The target is very-short-patch-repair endonuclease from Eubacteriales.

Target sequence: MDRKFNSNLVENSRELRKNLTKEERHLWYDFLKDYSVRFKRQKIIGKYIVDFYCASASLVIELDGSQHFEDEAIEYDNSRTEYLEEFGLHILRIPNIEINTNFDNVCEYIDAVVQSRL

Starting binder sequence: EDPREIFRQLGPKGRRRMIRQLEAQFRRAVRFYKNIKEEGYERFAANAAQRVREIAELIRELRAM

Co-folded model of the target and the binder:
């Protein structure tokens, strides 16, 4: 890769982190940041940037439920999932409403999934 | 704020947009509920089931207005 391509990739990653949703911030700062198993935010995996990544559990967490109309094409998420699964990753998709209305249960669910995969 | 009151104040285009947004949220809620059950984590699914019912009811009510 030339330096312009790498520079664009780094800049796009930084810009994406600047635009975290409130739900992404909630999950990170109130659970994942200090969780016993390490997670990374906004991890680049192949051609995608995933919300949260745990190498030890081969796990990706994606927060769904953006208020944008692009979310009406949710059935097209299958190609993103298939791509990431080719890397040996399990994808856990959690609606934003669960983060906003059922946070403690979501954290317990994530913990159960992580522990089952260690 | 009450989504029914918001909906009343919208014109036809805004109403269609709100319904489409709720339908997308409904599909995600259903997917999440089904995934938890199929993965064997049903003990965490009660709120997801409730969300499915609540969104479906709201869509039904708004369409009747």
């Amino acid at each position: 890769m030339d330096r312009k391509f790498n520079s664009n990739l780094v800049e796009n990653s930084r810009e994406l982190r600047k635009n975290l949703t409130k739900e992404e911030r909630h999950l990170w700062y109130d659970f994942l940041k200090d969780y016993s198993v390490r997670f990374k935010r906004q991890k680049i995996i192949g051609k995608y940037i995933v919300d949260f990544y745990c190498a030890s559990a081969s796990l990706v967490i994606e927060l769904d439920g953006s208020q944008h109309f692009e979310d009406e094409a949710i059935e097209y998420d299958n190609s993103r999932t298939e791509y990431l699964e080719e890397f040996g990753l399990h994808i856990l998709r959690i609606p934003n409403i669960e983060i906003n209305t059922n946070f403690d249960n979501v954290c317990e669910y994530i913990d159960a999934v992580v522990q089952s995969r260690l | 704020e009450d989504p029914r009151e918001i909906f009343r104040q919208l014109g036809p285009k805004g109403r269609r947009r709100m319904i489409r947004q709720l339908e997308a949220q409904f599909r995600r809620a259903v997917r999440f509920y089904k995934n938890i059950k199929e993965e064997g984590y049903e003990r965490f699914a009660a709120n997801a089931a409730q969300r499915v019912r609540e969104i479906a009811e709201l869509i039904r009510e708004l369409r009747a207005m």

All structures and binding effects described here are computed rather than measured.

## Design 1: positions 44 and 47

Mutating phenylalanine 44 to leucine and asparagine 47 to phenylalanine in the binder is expected to lower affinity for the target. In the binder's third helix, Phe44 lies against the target's Asn105, Glu108, Tyr109 and Ala112; the smaller leucine keeps only Asn105 and Tyr109. Phe47 cannot reproduce asparagine's hydrogen bond to the target's Glu98, and the pose shifts. Either mutation could be responsible, and the starting sequence remains the working design.

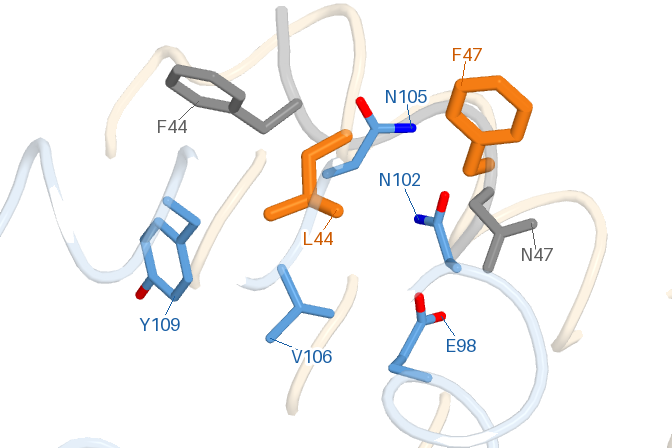
Phenylalanine 44 to leucine and asparagine 47 to phenylalanine near the target's Glu98, Asn105 and Tyr109, with old side chains gray, new ones orange and target residues blue. Here and below, any dashes link polar atoms that lie close in one sampled model; the discussion ignores those that don't recur across predictions.

## Design 2: positions 17 and 20

In the variant with arginine 17 to lysine and arginine 20 to asparagine, predicted recognition of the target is essentially intact. Both sit in the second helix, where Arg17 has no lasting target contact and Arg20 only grazes the target's Phe69. Neither replacement engages the target, so little seems to be at stake. The mutations are not kept.

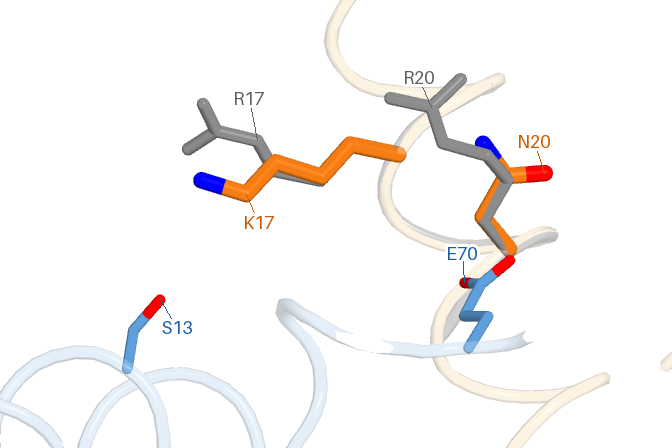
Arginine 17 to lysine and arginine 20 to asparagine, with the target's Ser13 and Glu70.

## Design 3: positions 21 and 36

Swap glutamine 21 to glutamate and isoleucine 36 to proline, and the binder is predicted to end up much weaker. No reliable bound arrangement emerges. Gln21 only brushes the target's Phe69, whereas Ile36 rests against the target's Tyr109. Proline lacks a backbone amide hydrogen and may disrupt the second helix, making it the likelier cause. The working design stands.

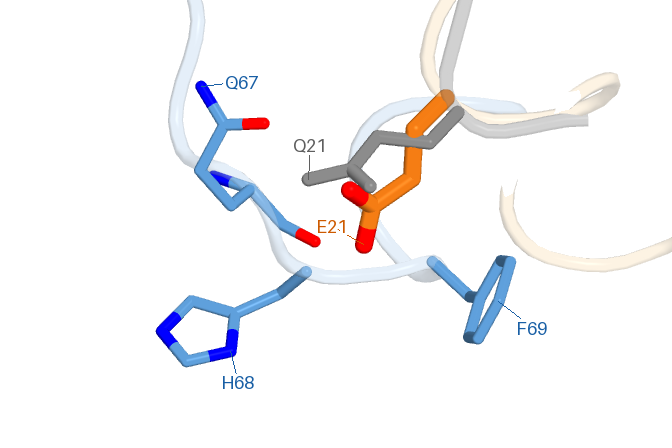
Glutamine 21 to glutamate, laid onto the earlier pose beside the target's Gln67, His68 and Phe69.

## Design 4: positions 4 and 44

The model suggests that arginine 4 to serine with phenylalanine 44 to leucine leaves affinity lower than before. Position 4, in the first helix, engages the target with neither side chain. Leu44 again gives up the target's Glu108 and Ala112, and the binder's nearby Tyr41 again loses the target's Val113 and Ser116. The repeat of design 1 suggests that leucine covers this helical surface less well than an aromatic ring. Both mutations are dropped.

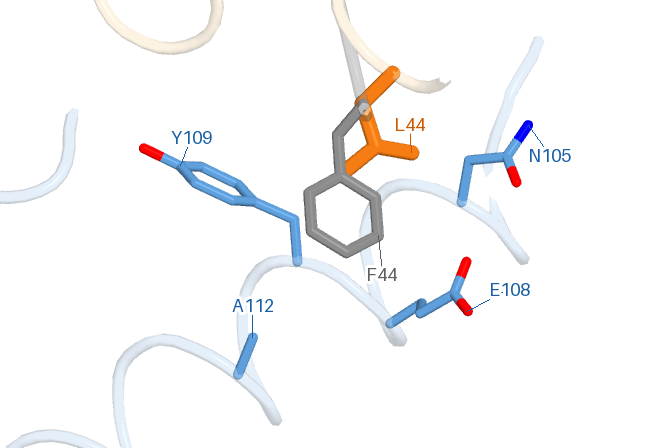
Phenylalanine 44 to leucine beside the target's Asn105, Glu108, Tyr109 and Ala112.

## Design 5: positions 20 and 32

Mutating arginine 20 to glutamate and phenylalanine 32 to lysine is expected to lower affinity sharply. The binder can no longer be placed with confidence. Phe32, in the second helix, nestles among the target's Ile94, Pro95, Glu98 and Tyr109. A charged lysine probably suits this largely nonpolar site poorly, although the charge reversal at position 20 may contribute. The working design is unchanged.

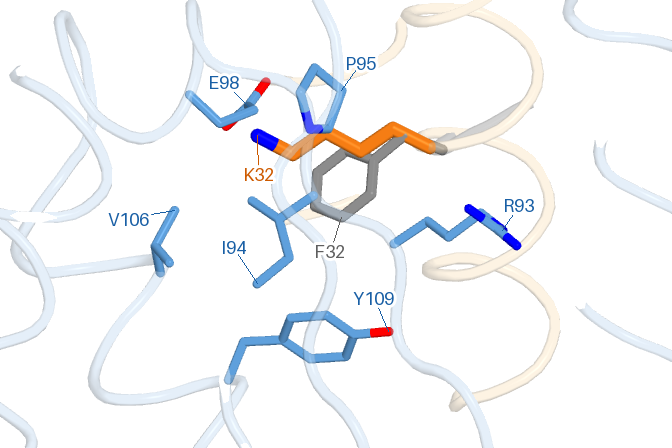
Phenylalanine 32 to lysine, laid onto the earlier pose among the target's Ile94, Pro95, Glu98 and Tyr109.

## Design 6: positions 20 and 21

In the variant with arginine 20 to glutamine and glutamine 21 to phenylalanine, predicted recognition is far poorer. Both original residues skim the target's Phe69; afterward, only Phe21 makes even a faint contact, with the target's Ser66. Farther away, the binder's Phe44 and Asn47 lose hydrogen bonds to the target's Asn105 and Glu98. These modest changes do not readily explain so large a drop. Neither mutation is retained.

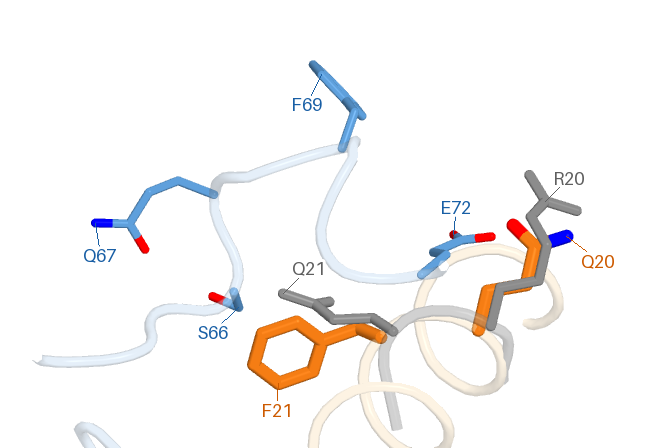
Arginine 20 to glutamine and glutamine 21 to phenylalanine near the target's Ser66, Gln67 and Phe69.

## Design 7: positions 27 and 48

Swap arginine 27 to lysine and alanine 48 to aspartate, and the modelled binder ends up weaker. Lys27 makes less contact than arginine with the target's Ile74. In the third helix, Asp48 puts a negative charge beside the target's Glu98, which alanine only grazed, and the binder's Asn47 loses its hydrogen bond to that glutamate. Repulsion is a plausible cause, though it is not tested alone. The pair is discarded.

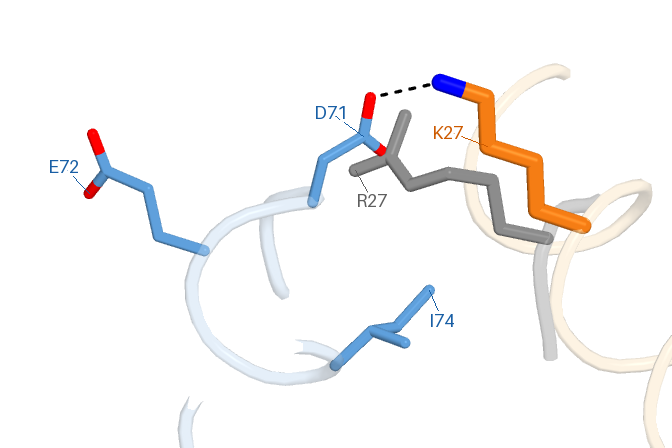
Arginine 27 to lysine near the target's Asp71, Glu72 and Ile74.

## Design 8: positions 28 and 36

The model suggests that arginine 28 to leucine with isoleucine 36 to leucine leaves affinity higher than before. Arg28 lies against the target's Asp64 without forming a salt bridge. Leucine keeps that contact and adds the target's Pro95, a suitable nonpolar partner, while Leu36 preserves the contact with the target's Tyr109.

Elsewhere, the binder's Arg43 and Arg51 gain salt bridges to the target's Glu108 and Glu98, while its Tyr41 and Phe44 lose hydrogen bonds. Better nonpolar packing may underlie the gain, but neither mutation can be credited alone. This becomes the working design.

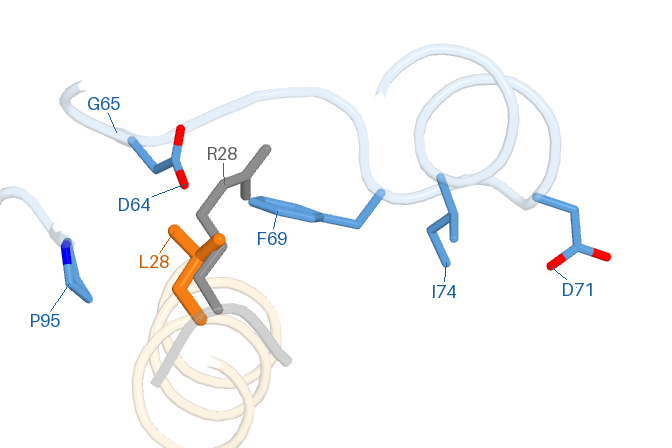
Arginine 28 to leucine near the target's Asp64, Phe69 and Pro95.

## Design 9: positions 27 and 32

Mutating arginine 27 to lysine and phenylalanine 32 to tryptophan is expected to lower affinity greatly. Lys27 trades a faint contact with the target's Ile74 for one with Phe69. Trp32 keeps phenylalanine's partners and also reaches the target's Arg93, but the binder's Ile55 loses the target's Ile97. The larger ring may disturb the fit, although Lys27, also present in design 7, could share the blame. Neither is carried forward.

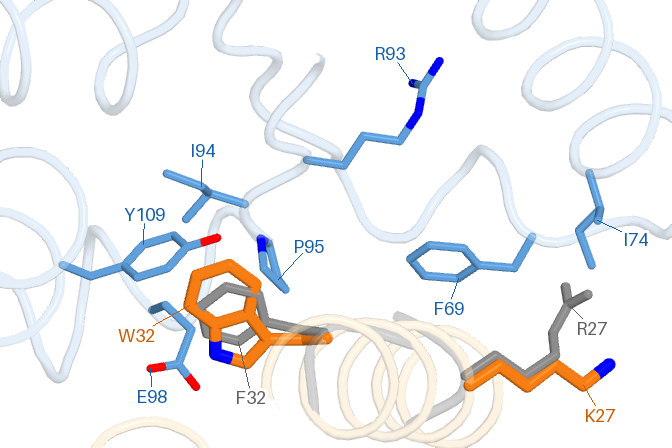
Arginine 27 to lysine and phenylalanine 32 to tryptophan, with the target's Phe69, Arg93, Pro95 and Tyr109.

## Design 10: positions 29 and 55

In the variant with alanine 29 to serine and isoleucine 55 to phenylalanine, predicted recognition is better. Ser29 retains alanine's light contact with the target's Pro95 and also brushes Ile97. From the third helix, Phe55 meets that same Ile97, as isoleucine did. Its broader ring may cover this nonpolar side chain more fully, but the two effects cannot be separated. Both mutations join the working design.

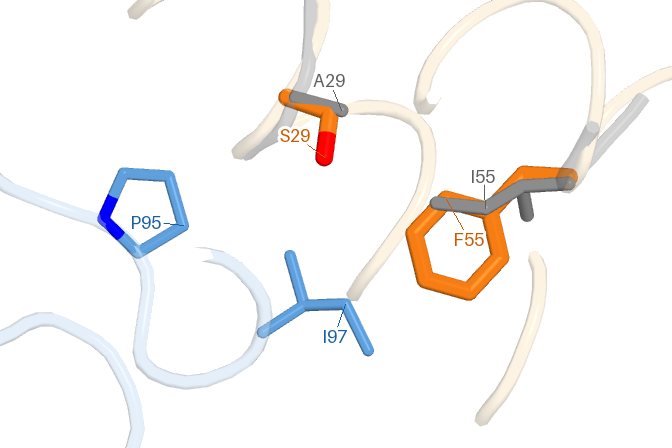
Alanine 29 to serine and isoleucine 55 to phenylalanine beside the target's Pro95 and Ile97.

## Design 11: positions 32 and 36

Swap phenylalanine 32 to arginine and leucine 36 to phenylalanine, and the binder is predicted to end up far weaker. No dependable complex is found. Both original residues lean on the target's Tyr109. Arginine, like lysine in design 5, brings charge to the site around the target's Ile94 and Pro95, while Phe36 adds bulk next door. Either could spoil the fit, and both are set aside.

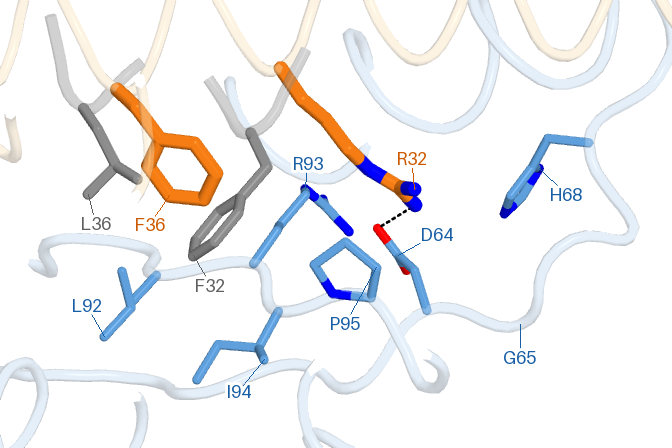
Phenylalanine 32 to arginine and leucine 36 to phenylalanine, with the target's Asp64, Arg93, Ile94 and Pro95.

## Design 12: positions 36 and 44

The model suggests that leucine 36 to isoleucine with phenylalanine 44 to glutamate leaves affinity much lower than before. The bound position becomes uncertain. Isoleucine already served at position 36 in the starting binder, so suspicion falls on Glu44. It removes the ring lying against the target's Asn105 and Tyr109 and would bring a like charge close to Glu108. The working design stays as it is.

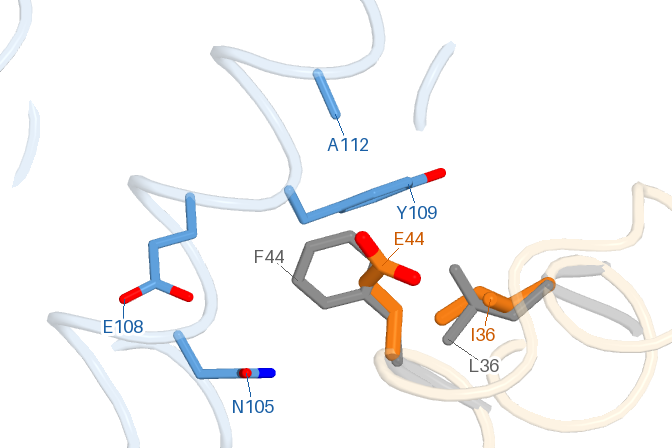
Leucine 36 to isoleucine and phenylalanine 44 to glutamate, laid onto the earlier pose by the target's Asn105, Glu108 and Tyr109.

## Design 13: positions 24 and 34

Mutating alanine 24 to glycine and lysine 34 to arginine is expected to leave affinity intact. Ala24 grazes the target's Phe69, and glycine stays lightly in touch with Phe69 and Gln67. Position 34, also in the second helix, keeps its charge and still has no stable target partner. With no clear gain, neither mutation is adopted.

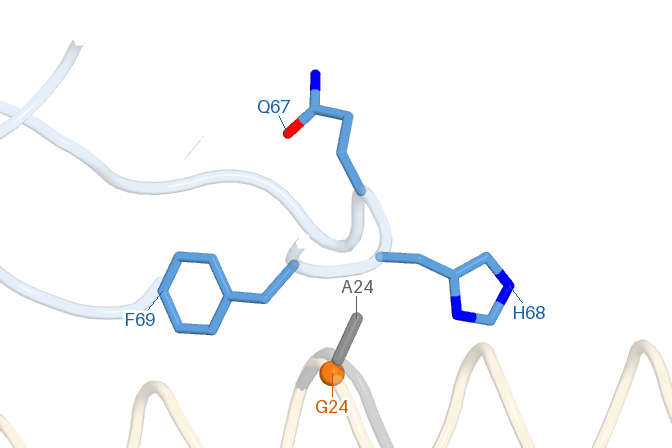
Alanine 24 to glycine beside the target's Gln67, His68 and Phe69.

## Design 14: positions 24 and 65

In the variant with alanine 24 to glycine and methionine 65 to glutamine, predicted recognition is about the same. Gly24 skims the target's Ser66 and Phe69, and the binder's terminal residue makes no lasting contact in either form. The alanine methyl group appears to contribute little. The working design is retained.

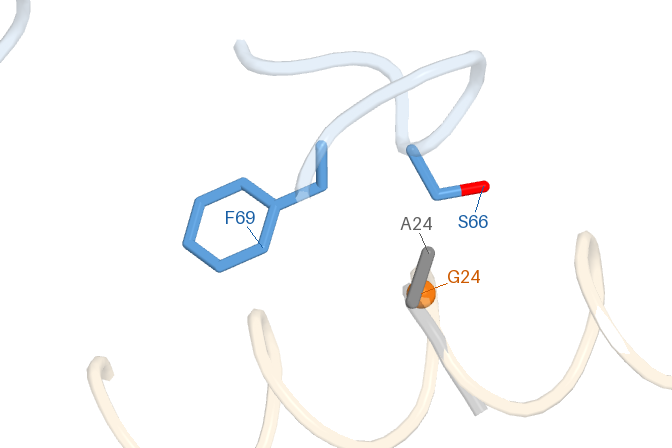
Alanine 24 to glycine near the target's Ser66 and Phe69.

## Design 15: positions 24 and 38

Swap alanine 24 to glycine and glutamate 38 to arginine, and the variant is predicted to bind much like the working design. Gly24 behaves as before, and position 38 has no regular target partner with either charge. The binder's neighboring Glu39 loses its hydrogen bond to the target's Tyr109, suggesting that this bond is dispensable. The mutations are not kept.

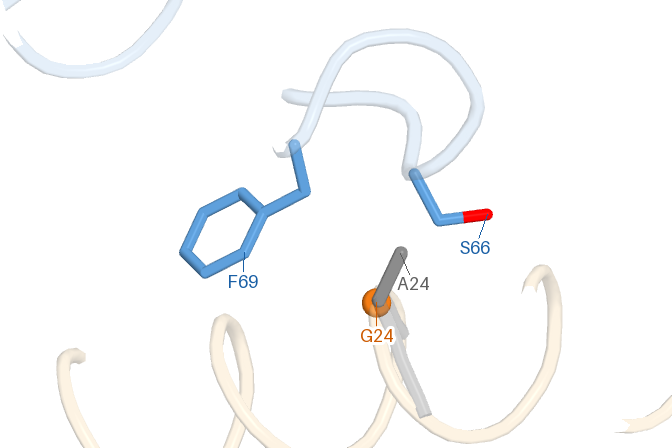
Alanine 24 to glycine, with the target's Ser66 and Phe69.

## Design 16: positions 25 and 36

The model suggests that glutamine 25 to leucine with leucine 36 to phenylalanine leaves affinity far lower than before. No convincing binding mode remains. Gln25 has no persistent target contact, whereas Leu36 sits against the target's Tyr109. Phe36 accompanies the same collapse in design 11, so the ring may be too bulky here, though it is never tested alone. Both mutations are dropped.

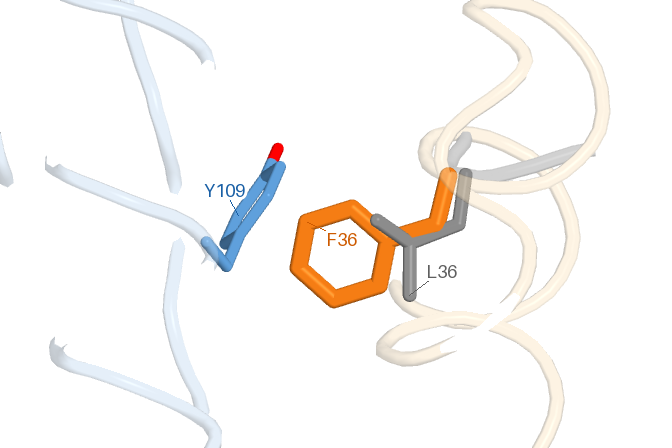
Leucine 36 to phenylalanine, laid onto the earlier pose beside the target's Tyr109.

## What the target favors

The best overall is design 10, which combines Leu28, Ser29, Leu36 and Phe55. It has a confidently modelled interface and is predicted to bind far better than the starting sequence.

Final binder sequence: EDPREIFRQLGPKGRRRMIRQLEAQFRLSVRFYKNLKEEGYERFAANAAQRVREFAELIRELRAM

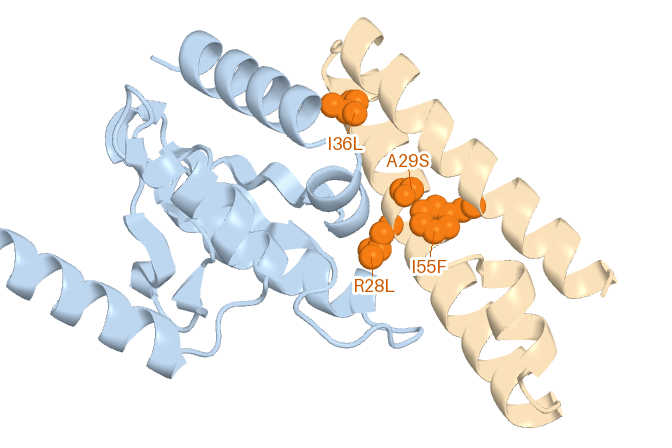
The final complex, with the target pale blue, the binder pale orange and the side chains that differ from the start as orange spheres.

The predictions favor a nonpolar core contributed by the binder's second and third helices. Phenylalanine suits position 32, among the target's Ile94, Pro95 and Tyr109, and position 44, along the target helix bearing Asn105 and Tyr109. Position 36 suits leucine or isoleucine against that same tyrosine, which the binder's Tyr41 also meets. Leu28 near the target's Pro95 and Phe55 on its Ile97 are favored too, each as part of a pair of mutations.

Around this core, the modelled binder answers the target's acidic residues with arginines: Arg31 pairs with Asp64 and Asp77, Arg43 with Glu108, and Arg51 with Glu98. Binder positions 17, 24, 34, 38 and 65 tolerate the substitutions tried.

Although every mutation is tested with a partner, the predictions argue against charge or a larger ring at binder position 32, proline or phenylalanine at 36, leucine at 44, and acidic side chains at 44 or 48, where they would face the target's glutamates.